# Minibinder design against a bacterial META domain-containing protein

Target sequence: MKKSLILLSVLAFFGCANTNNVEVAKEVKKLENKEYKISKIIVKDTNKEYSNSSNWSLIIEDNKLGMFVGCNRIFSAIKQENNNIYYENPASTKMMCPNQVMEVENAVASSLTSMQIIENGLENDKVKIIFE

Starting binder: GEEKRPLFIYFFSGGNNEPISPEKDKEYKKKAEKFAKLLKKNFPVELEVKKDKPNAWAIVVRGPEKIIDEAFDFADKNLKPEVN

Co-folded model of the target and the binder:
Amino acid sequence: MKKSLILLSVLAFFGCANTNNVEVAKEVKKLENKEYKISKIIVKDTNKEYSNSSNWSLIIEDNKLGMFVGCNRIFSAIKQENNNIYYENPASTKMMCPNQVMEVENAVASSLTSMQIIENGLENDKVKIIFE
Amino acid sequence: GEEKRPLFIYFFSGGNNEPISPEKDKEYKKKAEKFAKLLKKNFPVELEVKKDKPNAWAIVVRGPEKIIDEAFDFADKNLKPEVN
């Protein structure tokens, strides 16, 4: 079952409501207030793919992000603008975990600057996070 | 037996461990100090607040394993960022 594409326009409507029923003219990608299940994370520095084996998730709630990718809890305030998500003041727990989990978590932690919102995930120069 | 390991709680910026601005450094230190006080109030743990990386302040939490597990759950529930 494919996750639905978020089809919405954030751009101001050009043209008055006085003519036609103008459907949203342009798709602007935003994450909704919900839990996204993470299917896979690609770590770009090593070109390794890591598949979800432990209920990986990314939760959005009122400009807050929480993430679990196997062991620790990662949090950040966020802003969503222009098809991007910007992270502000991340915080996390950091306990020792199996090496592969730590590799994913370390890559994710270092990636928390900004990411492009893509059709089914988030991506920047450090990681690609793919939702189920 | 498994060796007891401390719980770390980080306040940090992304990137490649580059130094953060003085303003962010001060903010992260304050956040770490504030959260450490909250932990000390709720748990019989030893705490150290330190600059652990150029981009991060950490709380090091030491105590019995069961208490560390409880502190982890507490952080999971209470480490949410403030929103504007």
């Amino acid at each position: 079952m494919k996750k639905s594409l978020i089809l919405l326009s954030v751009l101001a409507f050009f043209g008055c409501a006085n003519t036609n029923n103008v459907e949203v003219a342009k798709e602007v990608k935003k994450l909704e207030n919900k839990e996204y299940k993470i299917s896979k994370i690609i770590v770009k520095d090593t070109n390794k793919e890591y598949s979800n084996s432990s209920n990986w998730s990314l939760i959005i709630e009122d400009n807050k992000l929480g993430m679990f990718v196997g062991c620790n809890r990662i949090f950040s305030a966020i802003k969503q603008e222009n098809n991007n998500i910007y992270y502000e003041n991340p915080a996390s727990t950091k306990m020792m975990c199996p090496n592969q989990v730590m590799e994913v978590e370390n890559a994710v932690a270092s990636s928390l600057t900004s990411m492009q919102i893509i059709e089914n995930g988030l991506e920047n120069d450090k990681v690609k996070i793919i939702f189920e | 037996g498994e060796e007891k390991r401390p719980l770390f709680i980080y306040f940090f910026s992304g990137g490649n461990n580059e130094p953060i601005s003085p303003e962010k450094d001060k903010e992260y230190k304050k956040k770490a100090e504030k959260f450490a006080k909250l932990l000390k109030k709720n748990f019989p743990v030893e705490l150290e607040v330190k600059k652990d990386k150029p981009n991060a302040w950490a709380i090091v939490v030491r105590g019995p394993e069961k208490i560390i597990d409880e502190a982890f759950d507490f952080a999971d529930k209470n480490l949410k960022p403030e929103v504007n």

All structures and binding outcomes here are computed predictions, not measurements.

## Helix 2 and strand 1

The first variant carries E27D, F72L and D76V. In the starting design, which is the initial reference, binder E27 hydrogen-bonds to target N89, F72 rests on target R73, T93 and M95, and D76 forms a salt bridge with target R73. With these mutations, the predicted hold on the target loosens sharply. No reliable binding pose emerges, so the loss cannot be traced to any one change.

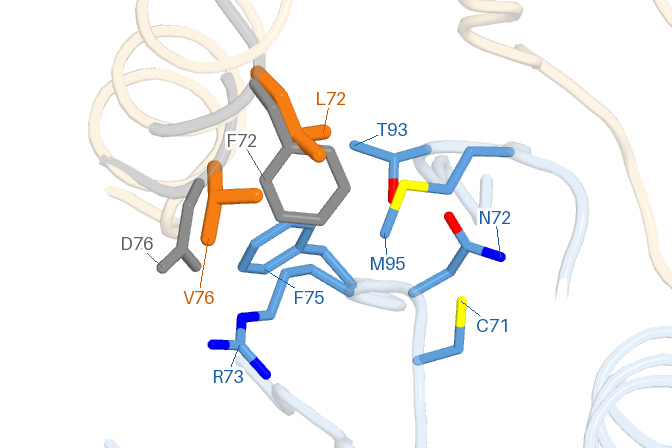
F72L and D76V overlaid on the reference pose near target R73, T93 and M95, with old side chains gray, new ones orange and target residues blue. The close-ups each come from a single predicted structure, whose polar contacts are dashed; the text goes by what most predictions agree on, which may be fewer bonds.

The next variant combines F8R, F12R and N84D. On binder strand 1, F8 pairs its backbone with target K94, and F12 pairs with target P90 while its ring lies against P90, A91, A109 and L112. Binder N84 grazes target E88. This variant is predicted to fall far short of the reference. Its placement is uncertain, but a charged arginine plausibly suits the nonpolar patch around F12 poorly.

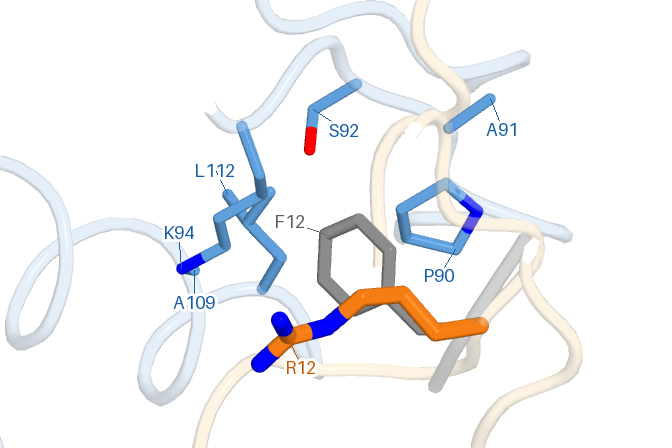
F12R overlaid on the reference pose, with target P90, A91, A109 and L112.

G15D, D76G and K80M come next. Binder G15 makes a backbone hydrogen bond to target S110, D76 pairs with target R73, and K80 has no lasting contact. Predicted binding is tighter, and this variant becomes the reference. M80 now lies against target K64, L65 and F75, and binder V83 gains target F75, S76 and A77. D15 has no stable partner, and G76 only skims the surface. Added nonpolar packing may outweigh the lost polar bonds, though no mutation is tested alone.

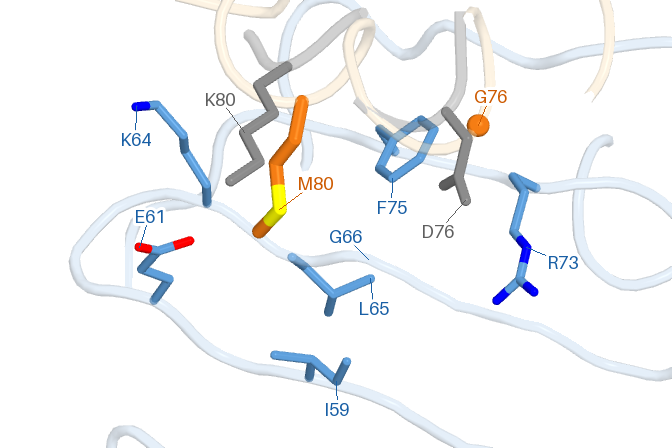
K80M and D76G, with target K64, L65, R73 and F75.

## Strand 1 and its neighbours

R5M and N16P alter the loops flanking the strand, where binder R5 touches target M96 and N16 now has no steady partner. The modelled hold weakens greatly. M5 still reaches M96 and P16 brushes target S110, but binder L7, K24 and F72 lose contact with target M95, N89 and N72, respectively. Proline may restrict the loop in a way that disturbs the wider fit.

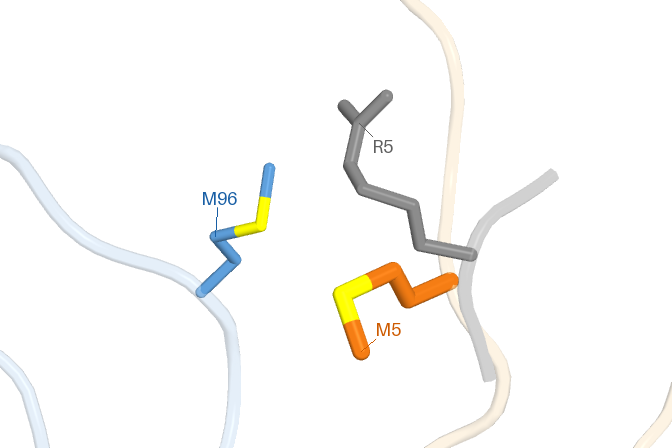
R5M beside target M96.

Another variant brings F12L, K31Q and L79V. Binder F12 covers target P90, A91 and A109, K31 grazes target N89, and L79 sits against target F75 and S92. The prediction puts it well behind the reference, with no dependable pose. Smaller side chains at 12 and 79 may leave nonpolar surface poorly covered.

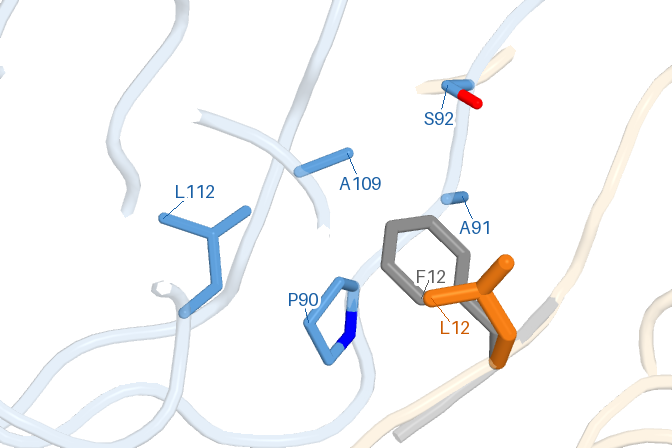
F12L overlaid on the reference pose, with target P90, A91 and A109.

F8E and I67T change a binder strand residue paired with target K94 and a helix 2 residue with no lasting contact. Predicted binding is on par with the reference, and neither mutation is kept. E8 retains the backbone hydrogen bond, which needs no particular side chain. Binder K24 gains a salt bridge to target E88 without evident benefit.

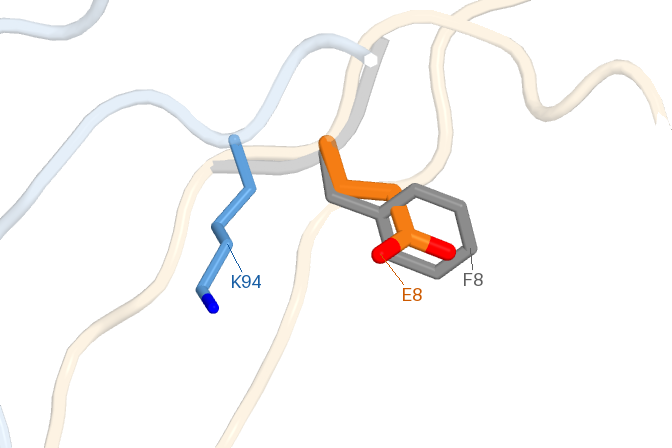
F8E beside target K94.

K4M and F8R pair the same strand position with binder K4, a loop residue lacking a steady partner. The predicted hold tightens, and both mutations enter the reference. R8 keeps the backbone bond to target K94, M4 makes no stable contact, and binder N16 gains a hydrogen bond to target S110. These contacts do not clearly explain the gain. Tolerance of R8 does point to F12R as the likelier problem in the earlier variant that had both.

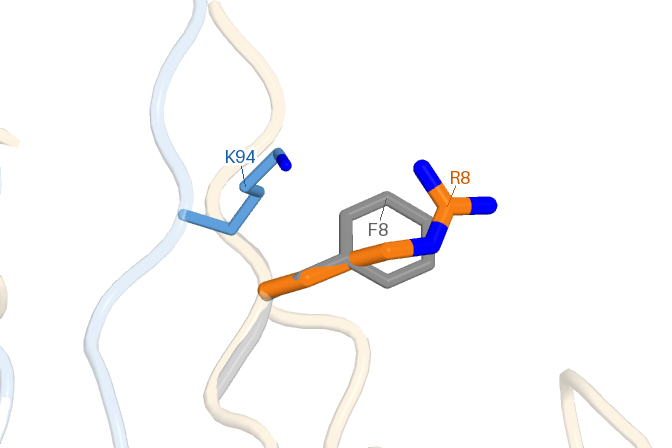
F8R beside target K94.

## Helix 2 and strand 1 along the target's paired strand

L7E and G76N replace binder L7, which leans on target M95, and G76, which skims target R73, F75 and T93. The variant is expected to underperform the reference by a wide margin, and it cannot be placed reliably. Glutamate may spoil a nonpolar contact, or asparagine may crowd the helix against the target.

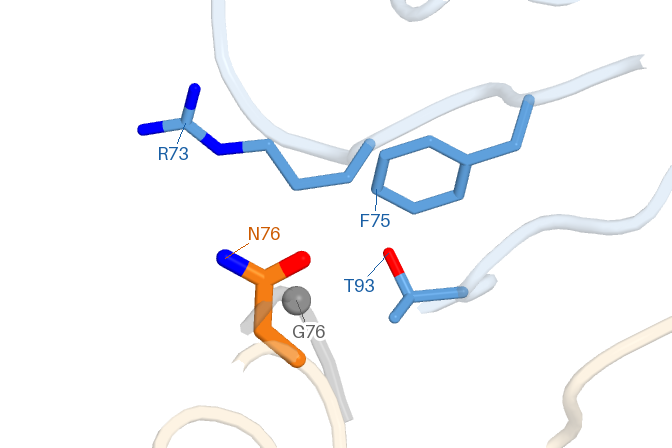
G76N overlaid on the reference pose, with target R73, F75 and T93.

F72H and E82F both lie in helix 2, where binder F72 contacts target N72, T93 and M95, and E82 has no steady partner. Computed binding is about level, so the reference stands. H72 stays against T93 and M95 and hydrogen-bonds to N72 and T93, while F82 finds no lasting contact. Histidine seems to serve as a more polar substitute for the phenyl ring.

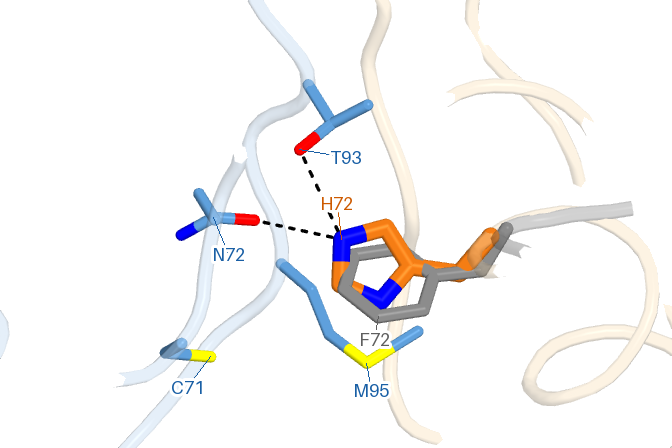
F72H with target N72, T93 and M95.

F12L returns with N16Q and D69E. Binder F12 lies on target P90, A91 and A109, N16 bonds to target S110, and D69 brushes target M95. The predicted hold loosens severely, and no trustworthy pose results. Both F12L variants fare badly, suggesting that leucine cannot replace the broad ring, although each carries other mutations.

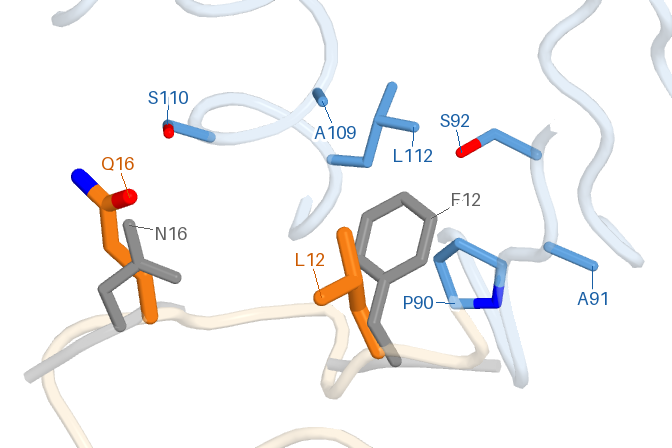
F12L and N16Q overlaid on the reference pose, with target P90, A91, A109 and S110.

R5H and F12T change binder R5, now against target M95, and the same ring over target P90, A91 and A109. In the prediction, this binder trails far behind the reference and has no well-defined pose. Small, polar threonine probably covers that patch poorly.

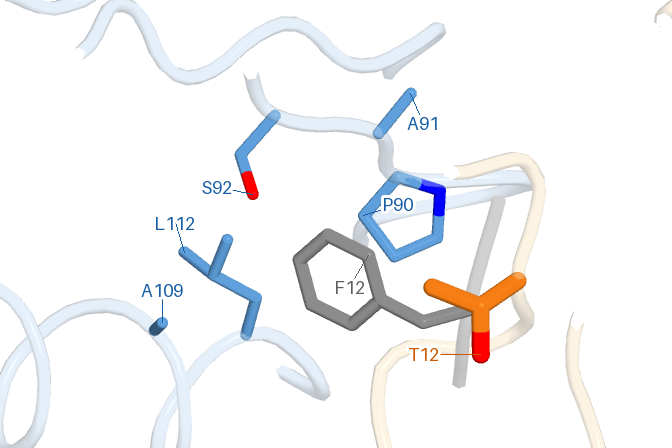
F12T with target P90, A91, A109 and L112.

D69Q and F72H alter binder D69, at the edge of target M95, and F72, over target N72, T93 and M95. Binding is predicted to be comparable, and the reference is retained. H72 again combines packing with hydrogen bonds to N72 and T93, while Q69 remains peripheral. The new bonds may only repay the cost of removing water from histidine.

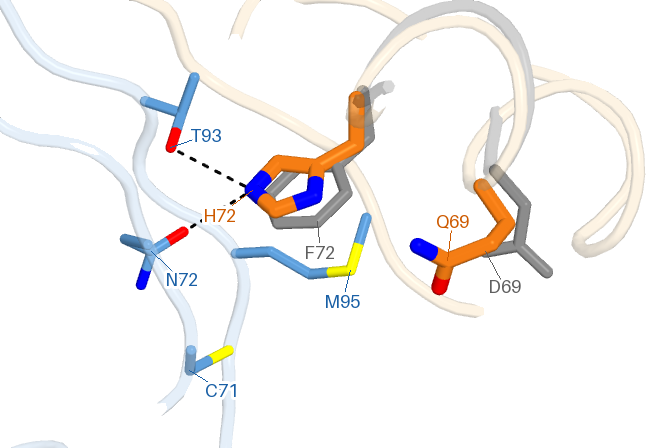
F72H and D69Q with target N72, T93 and M95.

F72E and G76D put acids where the binder's ring meets target N72, T93 and M95 and its glycine skims target R73. The modelled hold becomes much weaker. D76 restores the original salt bridge to R73, but E72 keeps only M95. The salt bridge apparently cannot make up for the lost ring packing, and aspartate may carry a cost of its own.

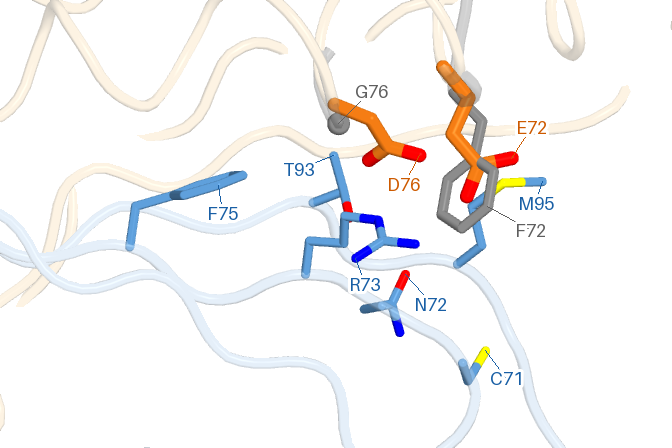
F72E and G76D with target N72, R73, T93 and M95.

R5M and F72H change two binder residues that both touch target M95. This variant is predicted to match the reference and is not carried forward. M5 shifts to target M96, and H72 repeats its hydrogen bonds. Because R5M is tolerated here, N16P is the likelier cause of the earlier loss with R5M and N16P.

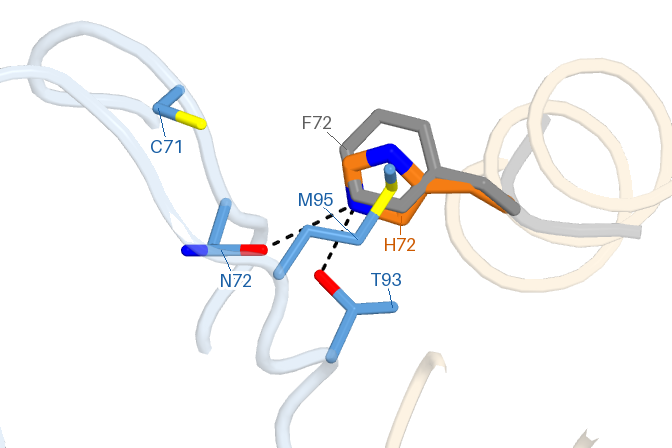
F72H beside target C71, N72, T93 and M95.

## The C-terminal end of helix 2

D15P and V83L replace binder D15, which in this reference touches target T113, and V83, which nestles among target K64, F75, S76 and A77. Predicted binding is far looser. L83 keeps only F75 and S76, and P15 has no steady contact. Binder F12, N16 and L79 also lose target A109, S110 and S92, respectively. A stiffened loop and an oversized leucine could both contribute.

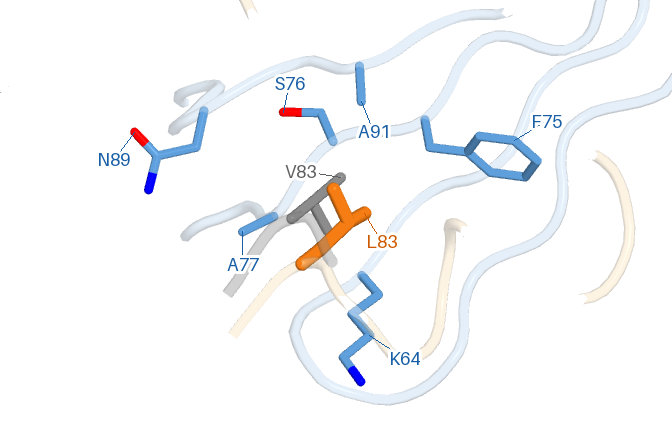
V83L with target K64, F75, S76 and A77.

R8S and V83L change the binder residue paired with target K94 and the same valine beside target F75. The variant is expected to underperform the reference. S8 preserves the backbone bond, but L83 has no lasting contact and binder N84 loses its hydrogen bond to target N63. Leucine seems to fit less well than valine in both variants, though it is never tested alone.

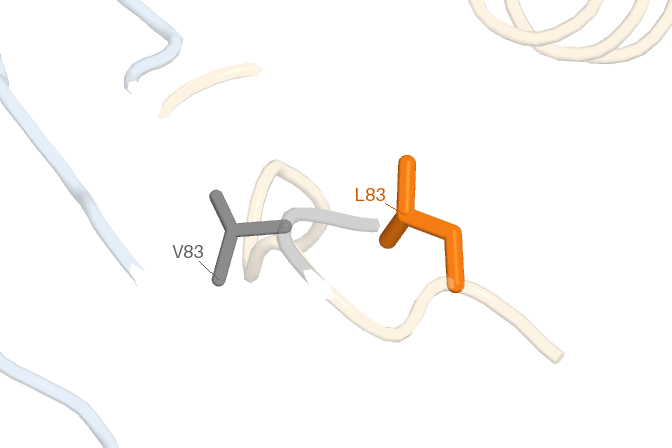
V83L with the old binder overlaid on the new pose and no target residue close enough to draw.

## The whole interface

The best design carries K4M, F8R, G15D, D76G and K80M. It is predicted to bind more tightly than the starting design, with a confidently modelled interface.

Final binder: GEEMRPLRIYFFSGDNNEPISPEKDKEYKKKAEKFAKLLKKNFPVELEVKKDKPNAWAIVVRGPEKIIDEAFDFAGKNLMPEVN

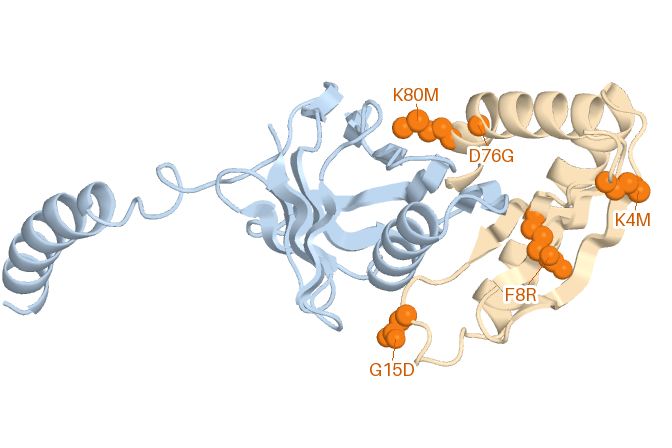
The final complex, with the target pale blue, the binder pale orange and side chains that differ from the start as orange spheres.

The predictions favor a binder strand whose residues 8, 10 and 12 pair with the backbone of target K94, S92 and P90. Position 8 accepts varied side chains, with arginine in the best design. Position 12 appears to need phenylalanine, since every variant replacing it does far worse. From helix 1, polar K24, E27 and Y28 hydrogen-bond to target N89.

On binder helix 2, the favored pattern is a flat ring at 72, either phenylalanine or histidine, with glycine at 76 and nonpolar L79, M80 and V83 around target F75. A salt bridge to target R73 is dispensable.

Judging from combined mutations, the binder changes to avoid are proline at 15 or 16, acids at 7 or 72 against target M95, a smaller or charged residue at 12, and the bulkier leucine at 83.